Engineer: The target is a plasmid stabilization protein from Gammaproteobacteria, or possibly one domain of it: MQIRYEKKLLKDIKKLNNDKLKQKLKTIFELFETQNTMETIQNIKKLKSHENYYRLKISDYRLGFHYQNNIITIIRILHRKDIYKKFP

The starting binder is a nanobody: QVQLVESGGGSVQAGGSLRLSCAASGYTIEDYTMAWFRQAPGKGDERVAVILPVLGSANYADSVKGRFTISQDNAKNTVYLQMNSLKPEDTALYYCASADVTRPTGEYENWGQGTQVTVSS

Modelled complex:
């Protein structure tokens, strides 16, 4: 799949001090780039209130993204307590 | 103007190593997807390696996986391709390309002119 990033994701990542989380994110971005479909990727949930918006569970964090026309737009990486207020 | 300039190509015997450099000017590579492509005579272009922005996620073509390593040095604004265990089939023009972080990874906007790599038996 093709990947693009929103600039607020860059800001979110700069705030992270968790090396294990950063390694998991690194692997997830590699996986997104190589896979032809989201259906092979675990821990993804679709947002009911927003069409084509998804979240991926990574321990206590959530990766918020949009997926349409084989393009993943990575928008936010936030703690689970914050994701529903600040994403999309 | 954005410019990409490759260097480090040359001739080497099979089993040897080379390191290619791609120096960027006119922008900061930290915010870009950077890739290495190669073109052998009479063949189409092949993306051999890509390094994604932010965390440095990298992917490789199956033909080079385990032998080639892409890396970047943000202080020097340069992307590298370390090529080990070279084979005659790696003979090609190698060139780098870039795409802004907000563009899809398949949509490269800037292309270098390339550096020749020749691997002899």
């Amino acid at each position: 799949m093709q990947i693009r990033y929103e600039k607020k994701l860059l800001k979110d990542i700069k705030k992270l001090n968790n090396d294990k989380l950063k390694q998991k994110l690194k692997t997830i971005f590699e996986l997104f780039e190589t896979q032809n479909t989201m259906e092979t990727i675990q821990n993804i949930k679709k947002l009911k209130s927003h069409e084509n918006y998804y979240r991926l569970k990574i321990s206590d964090y959530r990766l918020g993204f949009h997926y349409q026309n084989n393009i993943i737009t990575i928008i936010r990486i936030l703690h689970r307590k914050d994701i529903y207020k600040k994403f999309p | 103007q954005v410019q990409l300039v490759e260097s480090g190509g040359g001739s080497v015997q099979a089993g040897g190593s080379l390191r290619l450099s791609c120096a960027a000017s006119g922008y900061t590579i930290e915010d870009y997807t950077m890739a290495w492509f190669r073109q052998a005579p009479g063949k189409g272009d092949e993306r051999v390696a890509v390094i994604l922005p932010v965390l440095g996620s990298a992917n490789y073509a199956d033909s080079v996986k385990g032998r080639f390593t892409i890396s970047q040095d943000n202080a020097k604004n340069t992307v590298y391709l370390q090529m080990n265990s070279l084979k005659p089939e790696d003979t090609a023009l190698y060139y780098c390309a870039s795409a802004d972080v907000t563009r899809p990874t398949g949509e490269y906007e800037n292309w270098g002119q390339g550096t020749q790599v020749t691997v002899s038996s």

Where does it sit?

Analyst: On a site made of strands and helices. Binder CDR3 runs alongside the target strand from Gln2 to Tyr5. CDR2 lies against the helices, with binder Val54 reaching target Leu10 and Ile13, and binder Leu55 reaching Ile13, Lys22, Leu25, Lys26 and Phe29. Framework Arg47 forms a salt bridge with target Glu33. Numbering is sequential along each chain, not by an antibody scheme. Every structure and outcome here is computed, not measured.

Engineer: Take Thr105Phe in the binder's CDR3. The threonine packs against target Ile3 and hydrogen-bonds to its backbone, through both main chain and side chain.

Analyst: Computed binding goes down sharply, and no reliable pose emerges. Phenylalanine has no hydroxyl to offer the strand, and its ring is probably too bulky there. The starting sequence remains the working design.

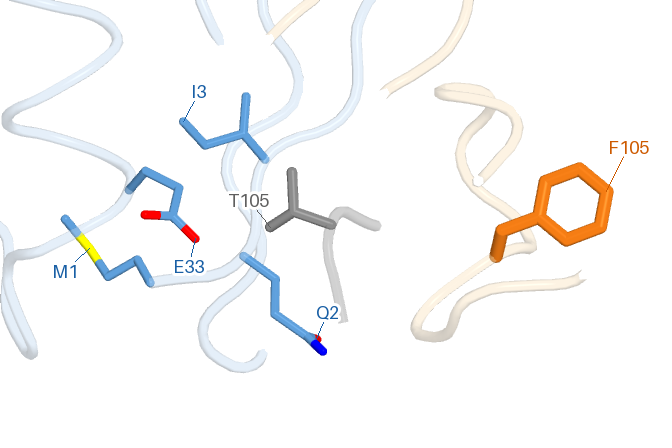
Thr105Phe is overlaid on the earlier pose by target Gln2, Ile3 and Glu33, with the old side chain gray, the new one orange and target residues blue. In every panel, a dashed line is a polar contact in that particular model; only those that persist from model to model count as bonds in the text.

Engineer: What about Leu52Trp in CDR2, where the leucine rests on target Phe29 and Glu33?

Analyst: Computed binding is about level, so leucine stays. Tryptophan keeps Glu33 and trades Phe29 for Tyr5. Binder Thr105 gains a hydrogen bond to target Gln2 but stops packing on Ile3, and binder Asn59 leaves target Thr34. The exchanges seem to cancel.

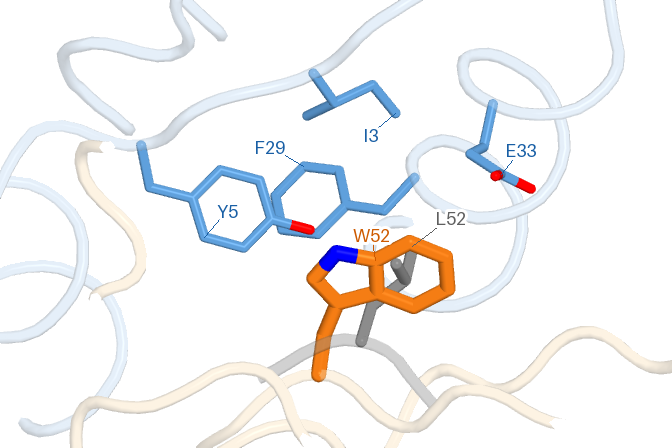
Leu52Trp is shown with target Ile3, Tyr5, Phe29 and Glu33.

Engineer: And Ala58Thr + Pro104Leu? The CDR2 alanine's backbone hydrogen-bonds to target Glu30, while the CDR3 proline lies against target Gln2, Arg4 and Ile71.

Analyst: Computed binding goes down, and neither is kept. Both new residues retain those contacts, but binder Thr102 and Thr105 lose hydrogen bonds to target Arg4 and Ile3, and binder Asn59 stops packing on Glu30. Removing proline may loosen the loop, though this design can't separate the two mutations.

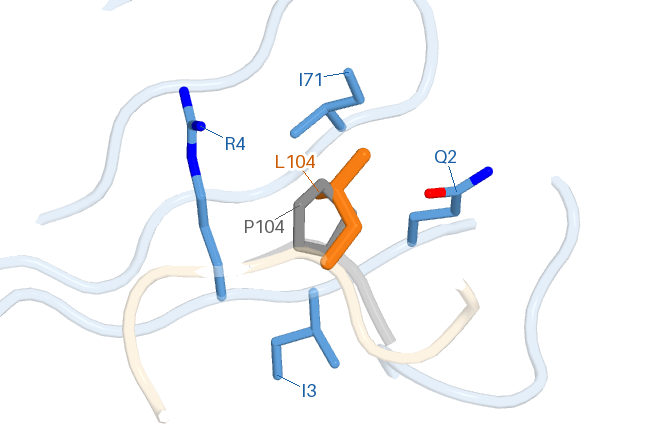
Pro104Leu appears beside target Gln2, Ile3, Arg4 and Ile71.

Engineer: Glu107 in CDR3 only grazes target Gln2. What does Glu107Asp do?

Analyst: It leaves computed binding essentially unchanged and isn't adopted. The shorter acid has no lasting contact with the target, and there was probably little to lose.

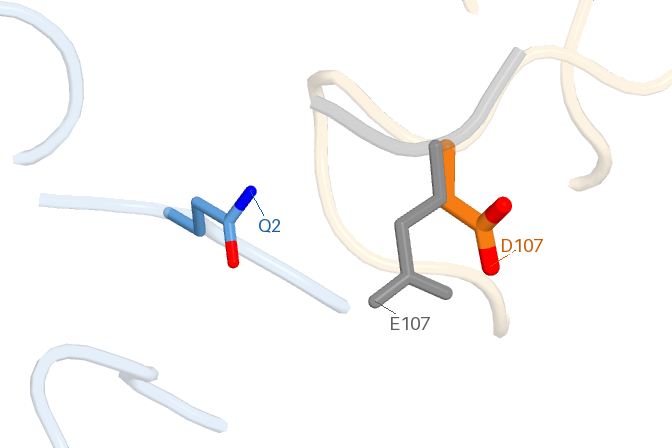
Glu107Asp is drawn with target Gln2.

Engineer: Consider Arg103Phe + Thr105Glu. The CDR3 arginine brushes target Ile3 and Arg4, and the threonine has its bonds to Ile3.

Analyst: Computed binding goes down steeply, with no dependable pose, so both are dropped. Losing the threonine is a plausible cause, given Thr105Phe, but the phenylalanine at 103 could contribute too.

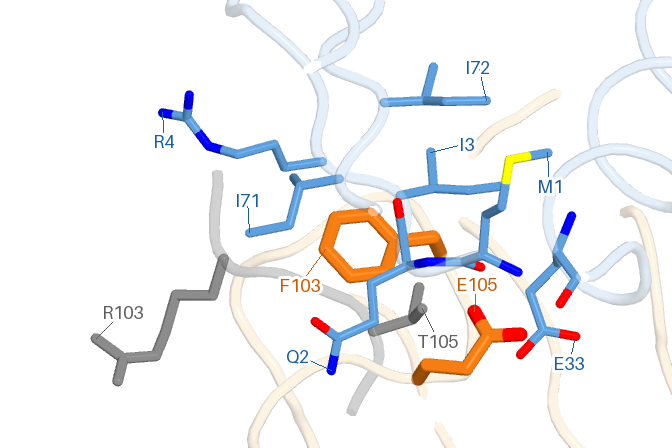
Arg103Phe + Thr105Glu is laid onto the earlier pose near target Ile3, Arg4, Glu33 and Ile71.

Engineer: How does Glu107Tyr fare, replacing the glutamate that skims target Gln2?

Analyst: Computed binding holds steady, and glutamate stays. Tyrosine also just skims Gln2. With a shorter acid and an aromatic ring both making no difference, this position seems peripheral.

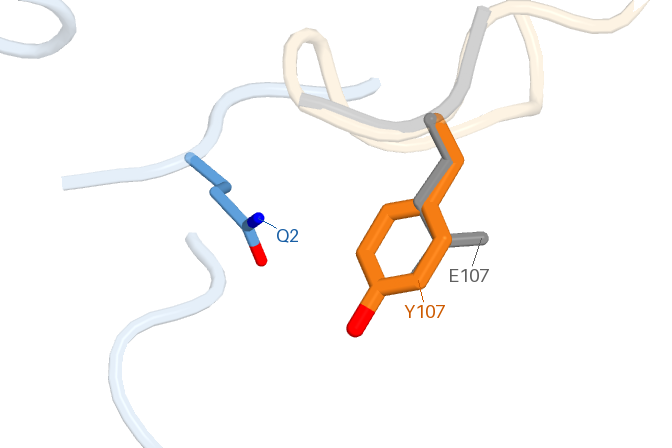
Glu107Tyr is shown next to target Gln2.

Engineer: What about Asn59Lys + Arg103Phe? The CDR2 asparagine hydrogen-bonds to the target's Glu30 backbone and to Glu33, and packs on Glu30 and Thr34. The arginine lightly touches Ile3 and Arg4.

Analyst: There is a large drop in computed binding, and the complex has no trustworthy pose. Lysine might be expected to suit those glutamates, but it probably can't reproduce the short amide's bonds. Arg103Phe is in both this pair and the earlier one, so either mutation could be responsible. Neither carries forward.

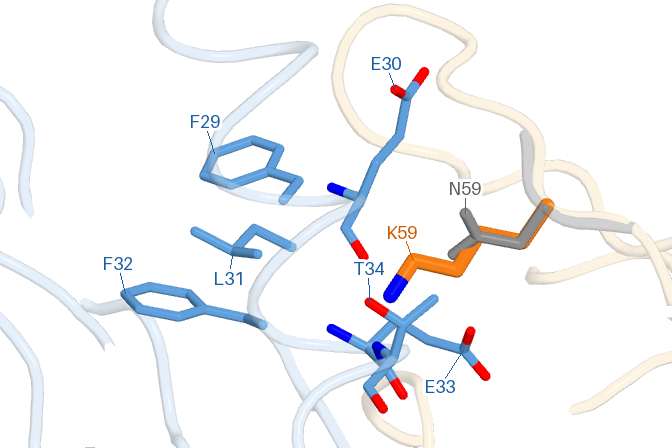
Asn59Lys is superimposed on the earlier pose beside target Glu30, Glu33 and Thr34.

Engineer: And Arg103Ile, at that same light contact with target Ile3 and Arg4?

Analyst: Computed binding goes up, and this becomes the working design. Isoleucine itself still hardly touches those residues. The gains lie elsewhere: binder Asp31 packs on target Leu10, while binder Thr105 adds a backbone hydrogen bond to Gln2 and packs on Glu33. A beta-branched residue may steady the loop's extended shape, and removing a positive charge near target Arg4 may help.

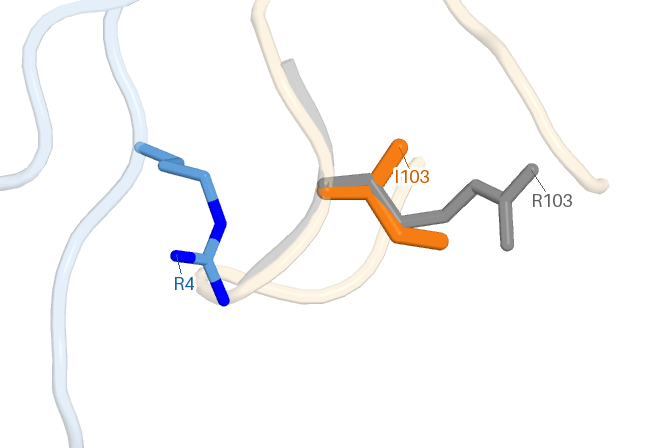
Arg103Ile is shown with target Arg4.

Engineer: Now Asn59Thr, where the asparagine links target Glu30, Glu33 and Thr34.

Analyst: Computed binding goes down, so asparagine is retained. Threonine keeps the packing and the hydrogen bond to Glu33, but loses the bond to the Glu30 backbone. It is probably too short to span both partners.

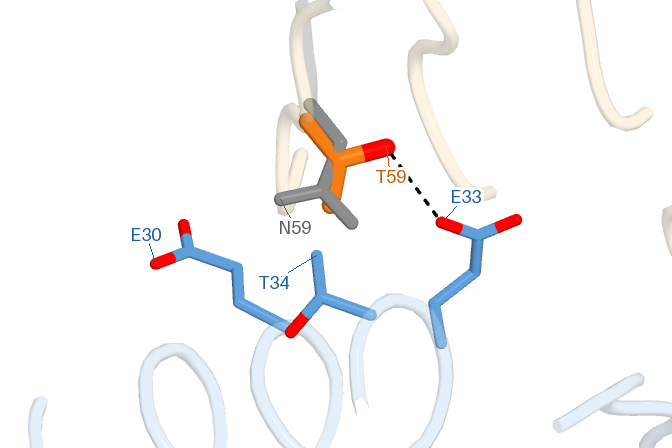
Asn59Thr appears with target Glu30, Glu33 and Thr34.

Engineer: What does Asn59His do with the same target partners?

Analyst: It sends computed binding far down and is discarded. Histidine only packs on Glu33, without the hydrogen bonds, and binder Leu52 comes off target Phe29. The ring can hydrogen-bond in principle, but apparently doesn't fit the amide's geometry.

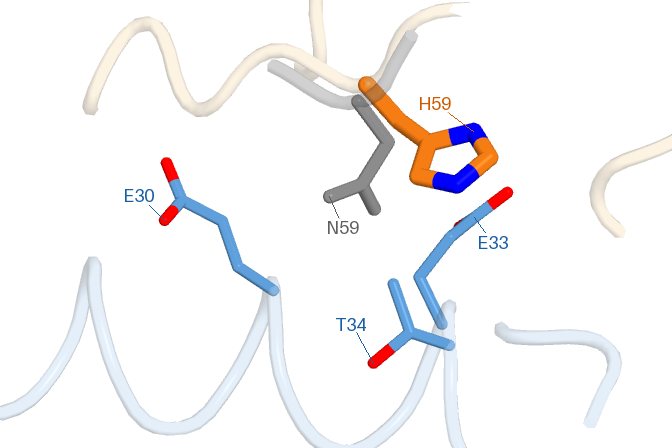
Asn59His is drawn against target Glu30, Glu33 and Thr34.

Engineer: And Asn59Arg, again replacing the amide that bonds to target Glu30 and Glu33?

Analyst: Computed binding goes down heavily, and the working design stands. Arginine forms a salt bridge with Glu33, but binder Arg47 loses its own. Binder Leu52 and Pro53 leave target Phe29 and Tyr5, which Val54 picks up. The new bridge seems merely to replace an existing one, while the Glu30 bond disappears and CDR2 shifts.

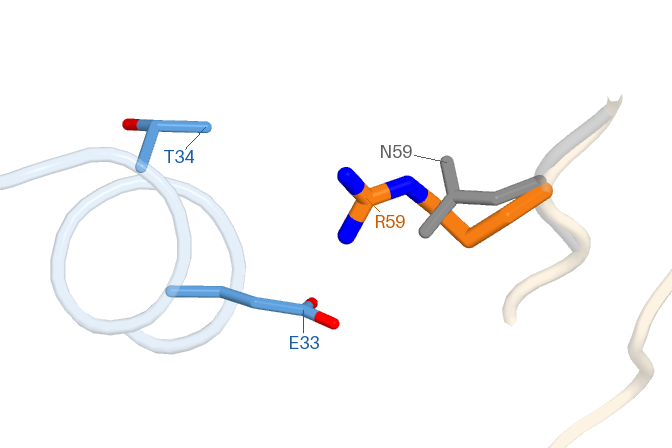
Asn59Arg is shown with target Glu33 and Thr34, the old binder laid onto the new pose.

Engineer: Asp100 in CDR3 makes only marginal contact with target Lys7. What happens with Asp100Gly?

Analyst: Computed binding goes down, so aspartate stays. Glycine has no stable target contact. Binder Thr102 comes off Lys7, and the backbones of binder Ala58 and Thr105 lose their bonds to target Glu30 and Gln2. Glycine may make the loop too flexible, and it removes a charge complementary to Lys7.

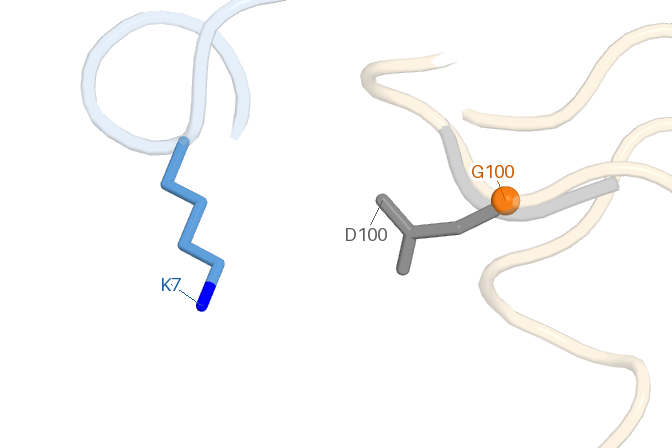
Asp100Gly is shown near target Lys7.

Engineer: Take Asp31Ala in CDR1, where the aspartate now packs on target Leu10.

Analyst: Computed binding scarcely moves, and the mutation isn't kept. Alanine only brushes Leu10, which suggests that this contact contributes little.

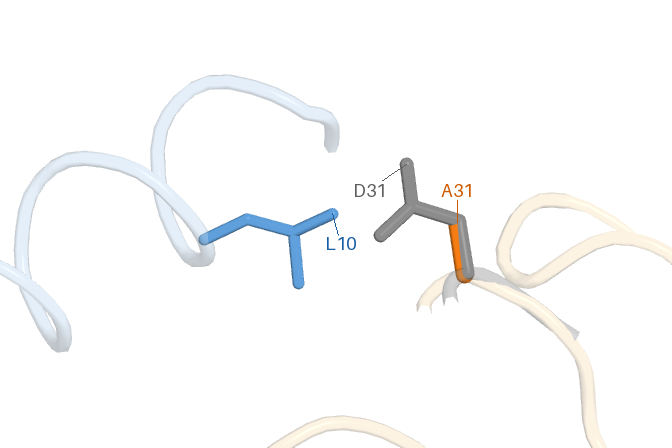
Asp31Ala appears beside target Leu10.

Engineer: What about Asn59Leu, a side chain of similar size to the asparagine between target Glu30, Glu33 and Thr34?

Analyst: Computed binding goes down, and asparagine remains. Leucine packs on all those residues but can't make the amide's hydrogen bonds, and binder Ala58 loses its bond to Glu30. Binder Ser57 and Thr105 gain bonds to Glu30 and Glu33, and Val54 reaches target Tyr5, apparently without compensating. Every single substitution here has lost the bond to the Glu30 backbone, so size alone seems insufficient.

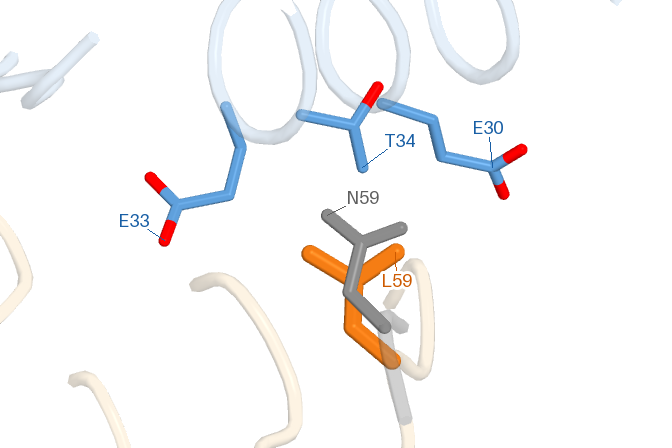
Asn59Leu is drawn with target Glu30, Glu33 and Thr34.

Engineer: Thr102 in CDR3 packs on target Lys7, and its backbone hydrogen-bonds to Arg4. How does Thr102Tyr come out?

Analyst: Computed binding goes down a long way, leaving no credible pose, so threonine stays. A large ring might crowd the strand pairing, but without a pose that is conjecture.

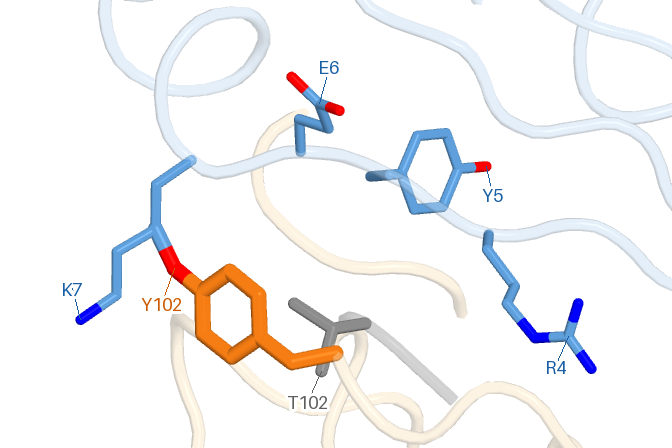
Thr102Tyr is overlaid on the earlier pose along target Arg4, Tyr5, Glu6 and Lys7.

Engineer: And Ala58Lys, where the alanine's backbone bonds to target Glu30?

Analyst: Computed binding goes up, and the lysine joins Ile103 in the working design. It only grazes Glu30, with the backbone bond gone and no salt bridge. Binder Val54 gains packing on target Tyr5, while binder Asp31 and Asn59 stop packing on Leu10 and Glu30. These contacts don't explain the gain. Longer-range attraction to the target's glutamates is one possibility.

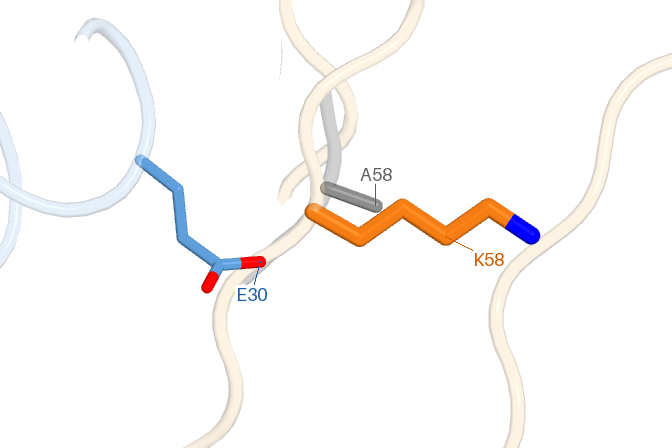
Ala58Lys is shown with target Glu30.

Engineer: That leaves binder Asp31 just touching target Leu10. What does Asp31Glu do?

Analyst: Computed binding stays about the same, so it isn't adopted. The longer acid packs on Leu10 and forms a salt bridge with target Lys7. An exposed bridge may gain little over the same charges interacting with water.

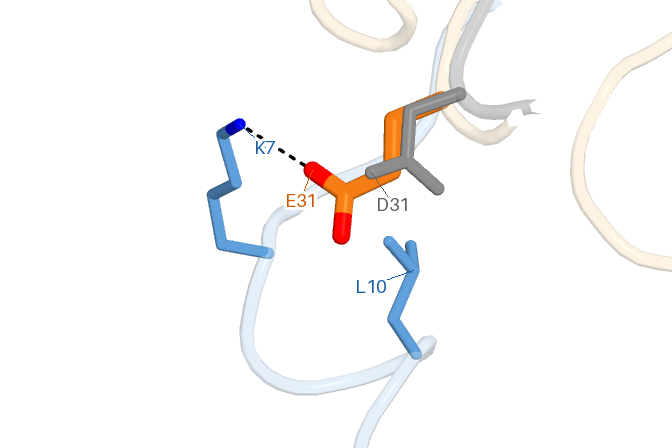
Asp31Glu appears with target Lys7 and Leu10.

Engineer: Consider Asp31Glu + Ser57Gly. The aspartate grazes target Leu10, while the CDR2 serine hydrogen-bonds to the target's Lys26 backbone and packs on Glu30.

Analyst: Computed binding goes up, and both enter the working design. Binder Glu31 packs on Leu10, this time without the salt bridge. Glycine hardly touches Lys26 or Glu30, but the backbone of binder Lys58 now bonds to Glu30, and Asn59 packs on it again. Binder Leu52 loses a contact with target Ile3. Since Asp31Glu alone made no difference, the gain probably comes from glycine or the combination. Glycine may let CDR2 settle better against the helix.

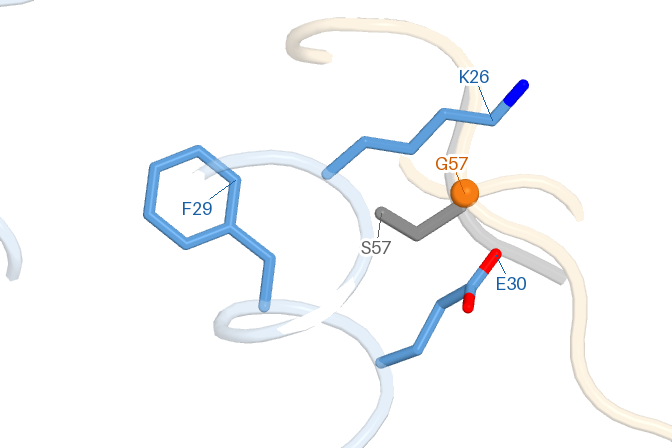
Ser57Gly is drawn with target Lys26, Phe29 and Glu30.

Engineer: What about Pro104Val, where the proline sits against target Gln2, Arg4 and Ile71?

Analyst: Computed binding goes down substantially, and proline stays. Valine only brushes Arg4 and Ile71, and binder Thr105 stops packing on target Ile3. Proline's ring probably holds the loop in shape for the strand, which would also fit the earlier design containing Pro104Leu.

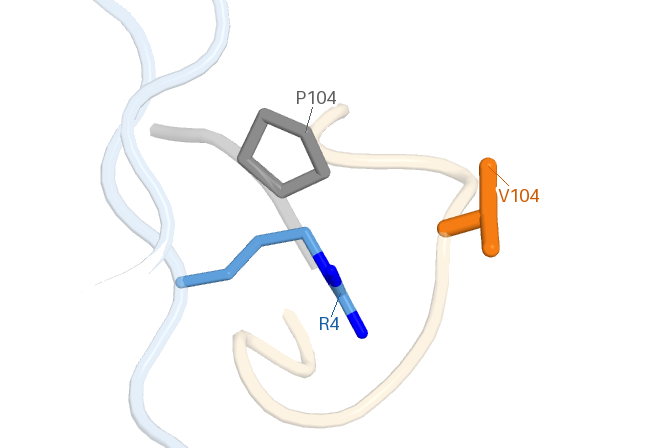
Pro104Val is shown with target Arg4, the old binder laid onto the new pose.

Engineer: Which design is best overall?

Analyst: The one carrying Asp31Glu + Ser57Gly + Ala58Lys + Arg103Ile. Its computed binding is far above the start, and its interface is confidently predicted. Its sequence is: QVQLVESGGGSVQAGGSLRLSCAASGYTIEEYTMAWFRQAPGKGDERVAVILPVLGGKNYADSVKGRFTISQDNAKNTVYLQMNSLKPEDTALYYCASADVTIPTGEYENWGQGTQVTVSS

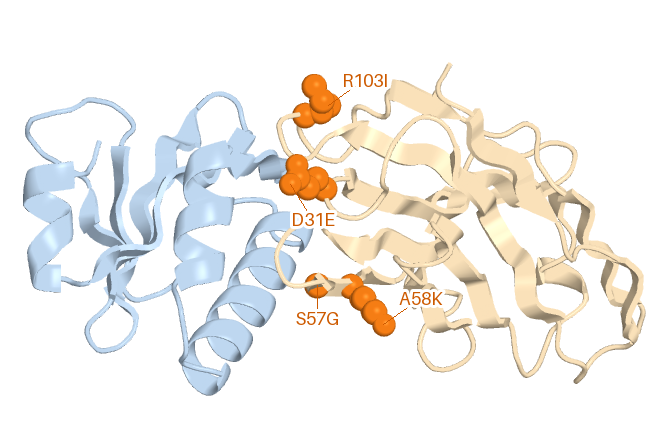
The final complex is shown with the target pale blue, the binder pale orange and side chains that differ from the start as orange spheres.

Engineer: So what does this target want from a binder?

Analyst: The predictions favor a CDR3 that pairs with the target strand from Gln2 to Tyr5, through binder Val101, Thr102 and Thr105. They favor threonine at 102 and 105, proline at 104, isoleucine over arginine at 103, and aspartate over glycine at 100.

On the helices, they favor asparagine at binder 59, bonding to both the target's Glu30 backbone and Glu33, alongside lysine at 58 and glycine at 57, the latter seen only with Glu31. Binder Leu52, Pro53, Val54 and Leu55 cover the hydrophobic patch around target Tyr5, Leu10, Ile13 and Phe29, and Arg47 pairs with Glu33, although among these only Leu52 is varied. Binder positions 31 and 107 look tolerant.

The predictions argue against aromatic rings at 102 or 105, against replacing Pro104, and against giving up Asn59's hydrogen bonds for extra packing or a salt bridge.